The target was DUF465 domain-containing protein: MSHTPHELAADFPEYAEKIQALKLSDAHFAKLSEAYHEVNRQVHRAETDVEPTGDAEIEALRRERVRLKDELFAILSK

The starting antibody Fv, numbered sequentially along each chain, was: VH: EVKLLESGGGLVQPGGSQKLSCAASGFTLIEYWMSWVRQAPGKGLEWIGEILSVTGLLNYTPSLKDKFIISRDNAKNTLYLQMSKVRSEDTALYYCAREDGRKLDYWGQGTTLTVSS VL: DIVMTQAAFSNPVTLGTSASISCRSSKSVLGSDGNTYLYWYLQKPGQSPQLLIYQLSNRFSGVPDRFSSSGSGTDFTLRISRVEAEDVGVYYCAQLYDTPYTFGGGTKLEIK

Here is the predicted structure of the unmutated complex.
Amino acid sequence: MSHTPHELAADFPEYAEKIQALKLSDAHFAKLSEAYHEVNRQVHRAETDVEPTGDAEIEALRRERVRLKDELFAILSK
Amino acid sequence: EVKLLESGGGLVQPGGSQKLSCAASGFTLIEYWMSWVRQAPGKGLEWIGEILSVTGLLNYTPSLKDKFIISRDNAKNTLYLQMSKVRSEDTALYYCAREDGRKLDYWGQGTTLTVSS
Amino acid sequence: DIVMTQAAFSNPVTLGTSASISCRSSKSVLGSDGNTYLYWYLQKPGQSPQLLIYQLSNRFSGVPDRFSSSGSGTDFTLRISRVEAEDVGVYYCAQLYDTPYTFGGGTKLEIK
Repeated sequence: MSHTPHELAADFPEYAEKIQALKLSDAHFAKLSEAYHEVNRQVHRAETDVEPTGDAEIEALRRERVRLKDELFAILSK
Repeated sequence: EVKLLESGGGLVQPGGSQKLSCAASGFTLIEYWMSWVRQAPGKGLEWIGEILSVTGLLNYTPSLKDKFIISRDNAKNTLYLQMSKVRSEDTALYYCAREDGRKLDYWGQGTTLTVSS
Repeated sequence: DIVMTQAAFSNPVTLGTSASISCRSSKSVLGSDGNTYLYWYLQKPGQSPQLLIYQLSNRFSGVPDRFSSSGSGTDFTLRISRVEAEDVGVYYCAQLYDTPYTFGGGTKLEIK
């Protein structure tokens, strides 16, 4: 369960230091980061056929990933 | 129209177990973060925990996490709260609530659990 | 855990006048996004809680503009102008900044 290809710092390399700081100082950001990590993990498992997943379920996960990424970017870009 | 209906309360002996249900209508339950909140008689509101949309990630009030298990059945559009080893302090009205846009916007009517001695 | 503190009763008010309900948080609930994760709920007698105000000062859909909320730091105030009989109930402040989410003990609005 250890590796997820869409880690937040990998998606936003220009914000890597801010991401680490906010994970420690902003509980709202920390929660969104954890949610983003989990949705990335589940998308990765679905796309690599580790778990059987229907097309509708995969699309729901991808939509949630986009929503969370947009929320996180809104925080980072301030 | 968004509606939430809790059920499964009633009288339970100390040390017993109970499973509460929250039937959702007017929205797809897995698309939202969902919470359980309880209110002891004459007391305020206590958040128990949540299940996050789609992924099913769980968060609990730390002091309660060994007592409660949150789950859902997506086919039935229903949220569950399983509780074990109940005590008199678990007597309360139990609500489910939907989270949308970082707010608990719609609440059910609640279902009452009464733990007798 | 962030503790939310309210007095159990408001000062009694006359119908048609203003009421204020105070809430204090034990820690900041201000996110780095600039939002303050403070909320107000009304629980009318025999009913479930209903959302009034989210993220400090935003009125939820259908809430009259006579309800408003403001705050600075960890001190927050719900103001009700032109209090009506239907406003009777218990007002809870809450924070959704950090888990566990926590509620104040509630303030009962009293009318003279």

Every structure and outcome here was computed rather than measured, with designs judged at their predicted interface.

The first variant was H:R102K (H: marks the heavy chain, L: the light, and target residues go unprefixed). The arginine, in CDR-H3, rested against the target's H28. With lysine there, the antibody was expected to be a stronger binder, and it became the incumbent, the design to beat. The lysine still lay against H28 but sat near the like charge of K31, so the contacts did not explain the gain.

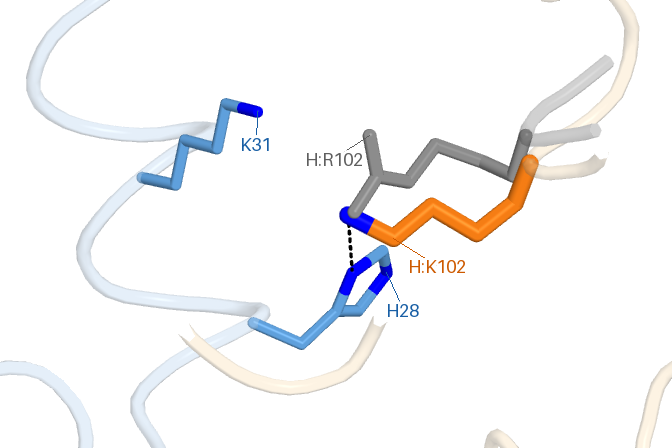
H:R102K beside H28 and K31, with the old side chain gray, the new one orange and target residues blue. The close-ups each come from a single predicted structure, whose polar contacts are dashed; the text counts only contacts that most of the models share.

Next came H:V54D in CDR-H2, where valine nestled against A60, L61 and E64. The prediction was a far weaker binder, with no reliable pose. Aspartate probably suited this helical patch poorly, pressing a charge against nonpolar side chains and close to another acid.

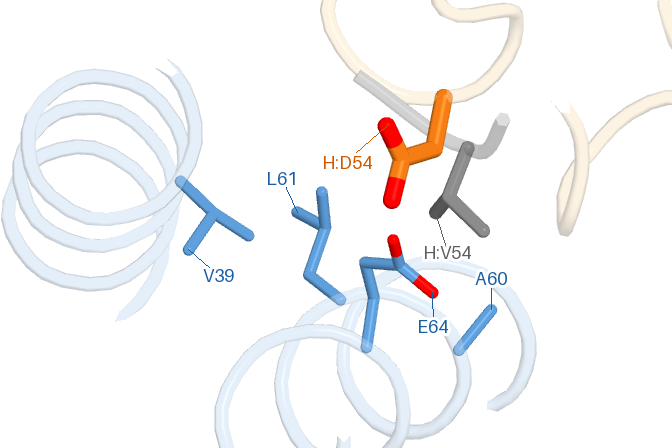
H:V54D with V39, A60, L61 and E64.

In H:L29I/L:S32A, the CDR-H1 leucine had no lasting target contact, while the CDR-L1 serine hydrogen-bonded to D26 through both backbone and side chain. This variant was expected to be a stronger binder and took over as incumbent. The isoleucine made no steady contact either; the alanine kept the backbone bond and packed against D26. The hydroxyl thus seemed dispensable, though neither swap could be credited alone.

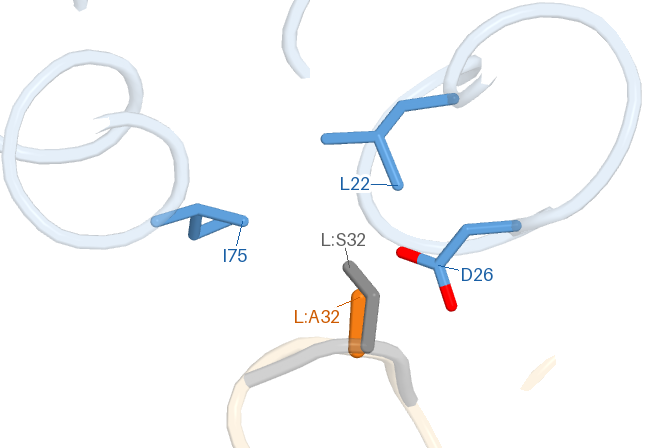
L:S32A with L22, D26 and I75.

H:T55S/L:G31R changed a CDR-H2 threonine that lay against E38, V39 and Q42, its backbone bonded to Q42, and a CDR-L1 glycine that grazed D26. A far weaker binder was predicted, and no dependable pose emerged. Losing threonine's methyl may have loosened the packing, or arginine may have crowded a spot that suited glycine.

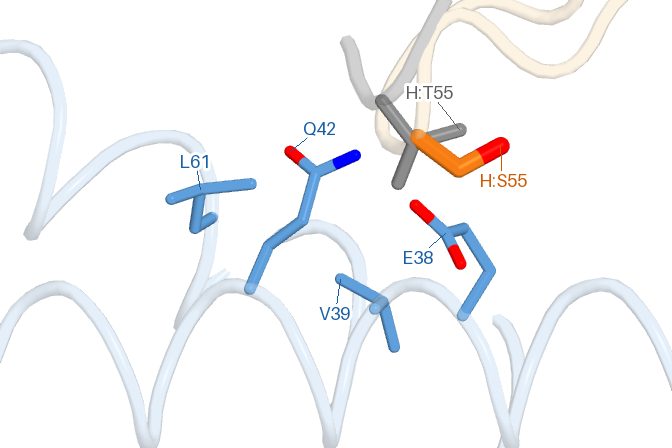
H:T55S, laid onto the incumbent's pose, with E38, V39, Q42 and L61.

H:W33R replaced the CDR-H1 tryptophan that leaned on K31. On its own, this swap was expected to make a much weaker binder, and the complex could not be modelled with confidence. An aromatic ring offers a good surface for a lysine's long side chain, whereas arginine probably brought repulsion.

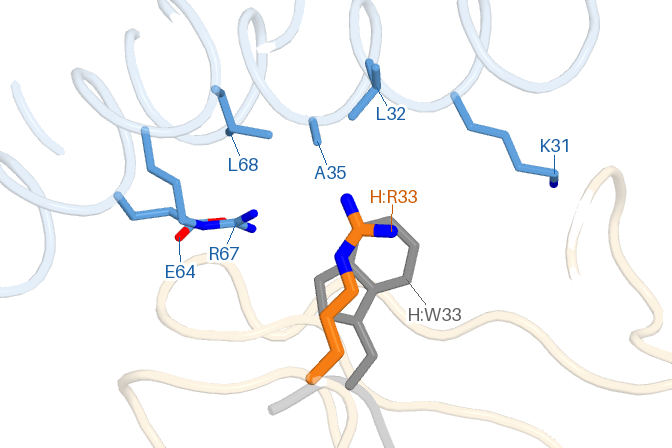
H:W33R with K31, A35, E64 and neighbors.

In CDR-L3, L:D98E/L:T99R altered an aspartate touching A27 and a threonine touching K31. The pair gave a far weaker predicted binder. The antibody adopted a different pose, with both new residues against E14, and the arginine forming a salt bridge and backbone bond there while touching F73. A positive charge beside K31 may have disfavored the original arrangement.

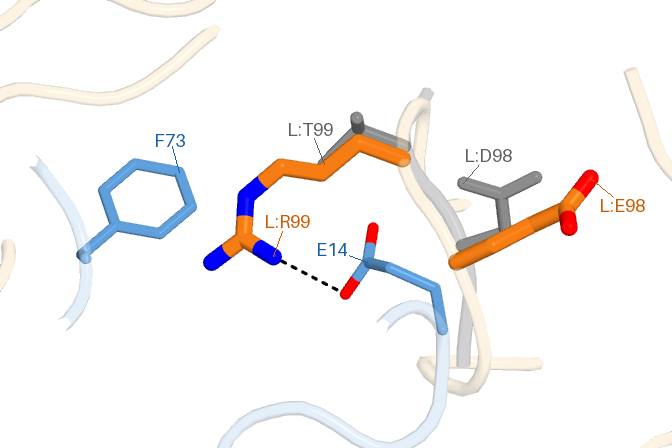
L:D98E/L:T99R with E14 and F73, the old binder laid onto the new pose.

L:D33G/L:D98Y took a CDR-L1 aspartate whose backbone bonded to K78, along with the aspartate on A27. The result was expected to be a much weaker binder. No trustworthy pose remained to show why, though glycine could have slackened its loop and tyrosine could have been too bulky beside A27.

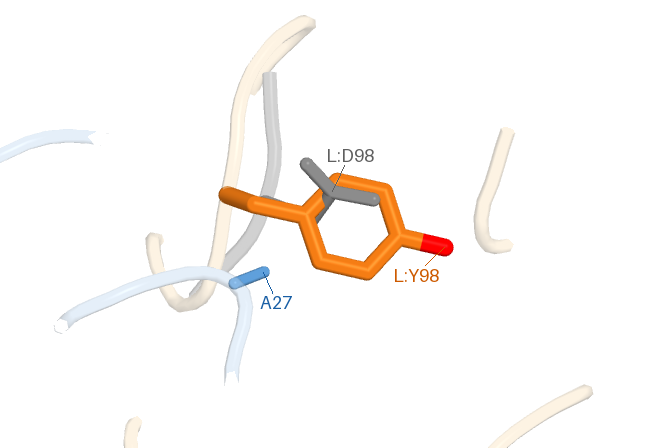
L:D98Y, laid onto the incumbent's pose, with A27.

L:Y37K/L:D98Y combined that same CDR-L3 swap with one at the CDR-L1 tyrosine that packed against H28 and hydrogen-bonded to it. Here too the models pointed to a far weaker binder. The pose shifted, putting the new tyrosine on A56, E57 and A60 while the lysine only brushed E64. Losing the ring on H28 was a plausible cause, but L:D98Y was now common to both variants.

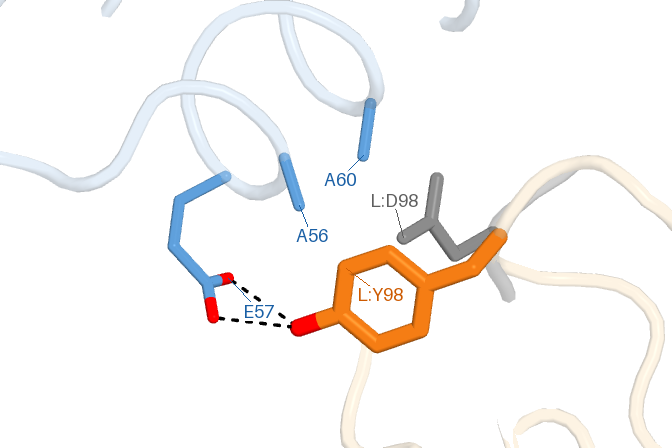
L:D98Y with A56, E57 and A60, the old binder laid onto the new pose.

L:D98E/L:Y101L revisited the aspartate on A27 and replaced a CDR-L3 tyrosine hydrogen-bonded to K31. It was expected to be a far weaker binder than the incumbent. Glutamate scarcely reached A27, leucine scarcely reached K31, and H:K102 left H28. Leucine cannot supply tyrosine's hydrogen bond, which likely mattered, although the glutamate may have shared the blame.

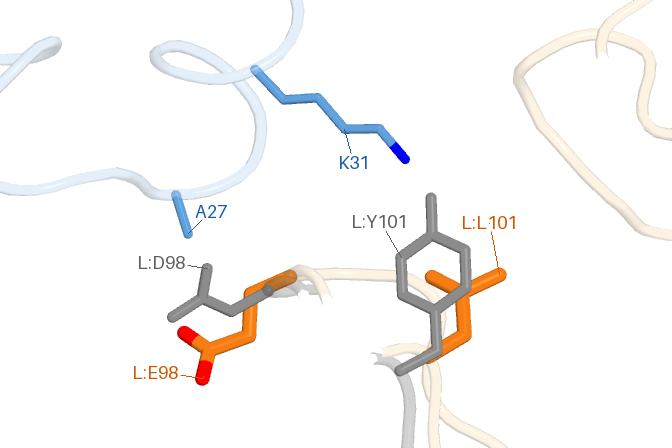
L:D98E/L:Y101L with A27 and K31.

H:E31N/H:K102S changed a CDR-H1 glutamate with no steady contact and the lysine lying on H28 near K31. The outcome was a stronger predicted binder, and a new incumbent. Asparagine hydrogen-bonded to R63, serine only skimmed H28, and L:D33 gained packing against I75. The new bond, relief from a positive charge near K31, or both could have been responsible.

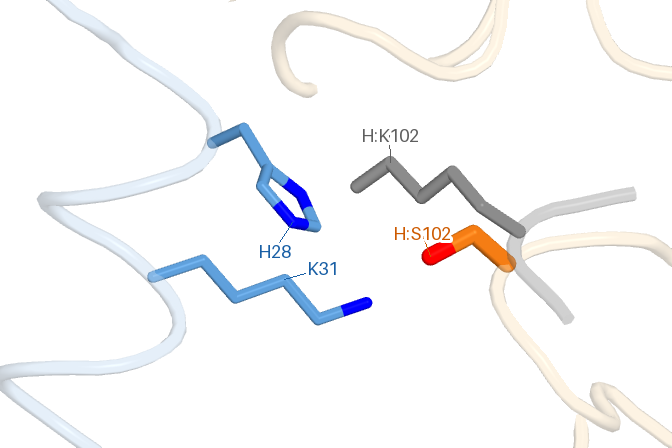
H:K102S with H28 and K31.

In CDR-H2, H:E50P/H:L57Y replaced a glutamate salt-bridged to K31 and a leucine spread across E34, A35 and E38. This antibody was expected to be a weaker binder. Proline made no lasting contact, and tyrosine touched only E38. H:W33 picked up A35 and E64, but the H:T55 bond to Q42 disappeared, as did a salt bridge from H:E99 to K31. Leaving K31 without its acidic partners probably contributed.

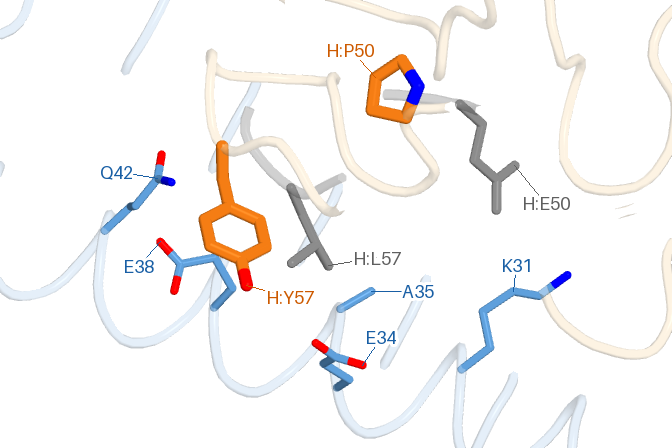
H:E50P/H:L57Y with K31, E34, A35, E38 and Q42.

H:E50G/H:L52I paired a swap of the same glutamate with one at a CDR-H2 leucine that grazed A35 and E64. A far weaker binder was the prediction. Glycine lost touch with the target, isoleucine just reached A35, and the H:N31 bond to R63 was gone. New bonds from H:S53 to E64 and from the H:E50-neighboring light chain, at the L:L96 backbone, to K31 apparently could not offset these losses.

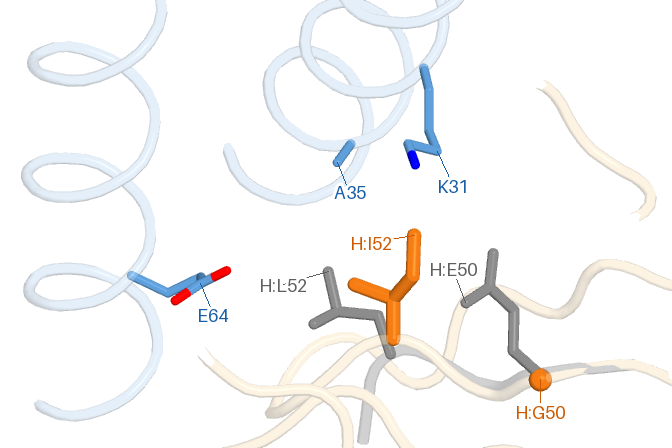
H:E50G/H:L52I with K31, A35 and E64.

H:V54I/H:S102R enlarged the valine on A60, L61 and E64 and restored arginine where serine skimmed H28. Together they were expected to make a weaker binder. Isoleucine kept valine's partners, and arginine packed and hydrogen-bonded with H28, but its charge sat near K31. Meanwhile H:I30 left A60 and H:N31 left R63. Repulsion, or extra bulk nudging CDR-H1 away, may have outweighed the new bond.

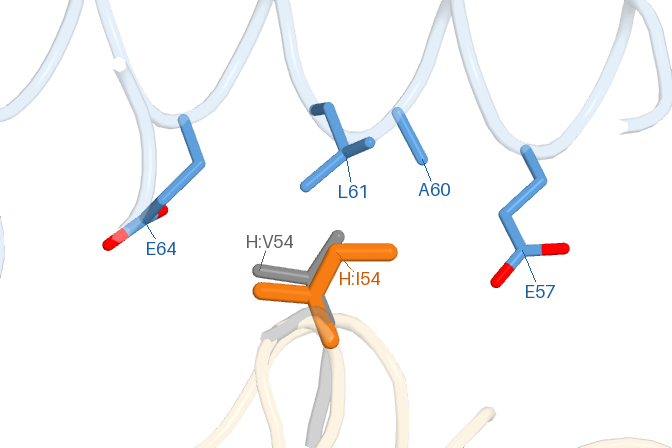
H:V54I with E57, A60, L61 and E64.

In CDR-L1, L:D33E/L:G34Q changed the aspartate that touched I75 and bonded to K78, plus a glycine at the fringe of K78. It was expected to be about as strong a binder as the incumbent, which stayed. Glutamate packed against I75 and K78 but lost the backbone bond and approached the like charge of D26. Glutamine found no steady partner, and L:A32 lost its packing on D26. Gains and losses may have cancelled.

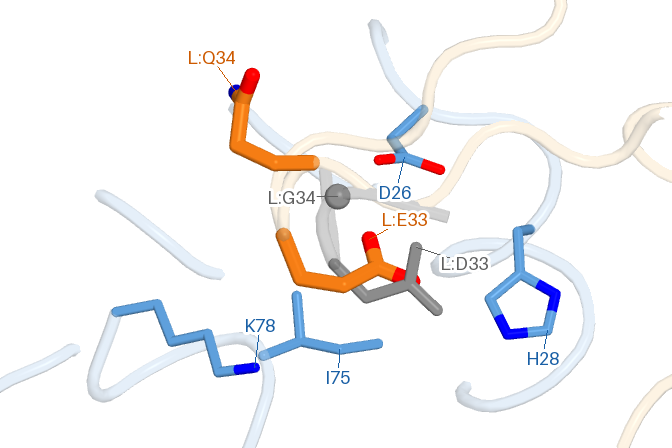
L:D33E/L:G34Q with D26, H28, I75 and K78.

H:E50H/L:D33G again changed the glutamate bridging to K31 and the aspartate on I75 and K78. The models indicated a weaker binder. Histidine made no stable contact, glycine only brushed I75 and K78, and the bond to R63 vanished, although L:A32 gained L22 and the L:L96 backbone bonded to K31. The missing salt bridge was again a likely cause, with the trimmed aspartate possibly adding to it.

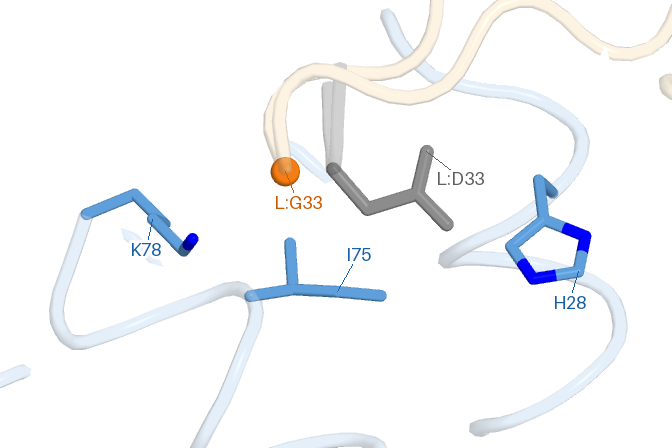
L:D33G with H28, I75 and K78.

The best design overall was therefore the incumbent established by H:E31N/H:K102S. Relative to the start it carried H:L29I/H:E31N/H:R102S/L:S32A, and it was expected to be a far stronger binder, with a confidently modelled interface.

Its sequence was: VH: EVKLLESGGGLVQPGGSQKLSCAASGFTIINYWMSWVRQAPGKGLEWIGEILSVTGLLNYTPSLKDKFIISRDNAKNTLYLQMSKVRSEDTALYYCAREDGSKLDYWGQGTTLTVSS VL: DIVMTQAAFSNPVTLGTSASISCRSSKSVLGADGNTYLYWYLQKPGQSPQLLIYQLSNRFSGVPDRFSSSGSGTDFTLRISRVEAEDVGVYYCAQLYDTPYTFGGGTKLEIK

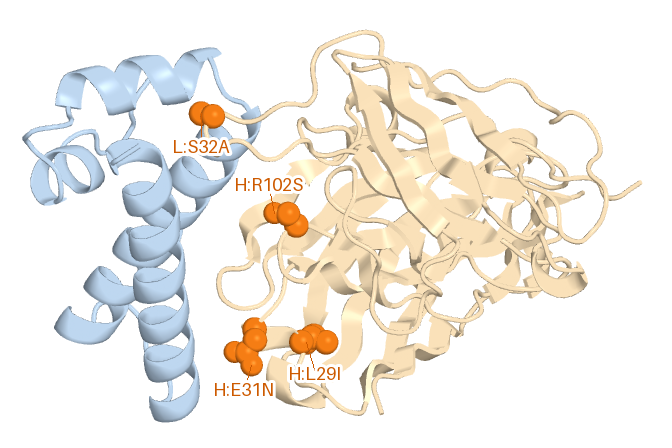
The final complex, with the target pale blue, the binder pale orange and side chains that differ from the start as orange spheres.

So what did this target want? The predictions favored surrounding K31 with aromatic and acidic side chains: the ring of H:W33, the hydroxyl of H:Y101's light-chain position L:Y101, and the carboxylates of H:E50 and H:E99. Across the helices they favored compact, uncharged residues, with H:V54 on A60 and L61, H:T55 on V39 and Q42, and H:L57 on A35, alongside H:N31 as a polar partner for R63. Around D26, A27 and H28, the best design kept the tyrosines L:Y37 and L:Y97 for packing and hydrogen bonding, a small L:A32, and aspartate at L:98. At L:33, either acid appeared able to cover I75 and K78.

The predictions argued against arginine at H:33 and aspartate at H:54, each tested alone. With less certainty, because those swaps came in pairs, they also disfavored removing H:E50, replacing L:D98, giving up the tyrosines on H28 and K31, and placing positive charge near K31 at L:99 or H:102.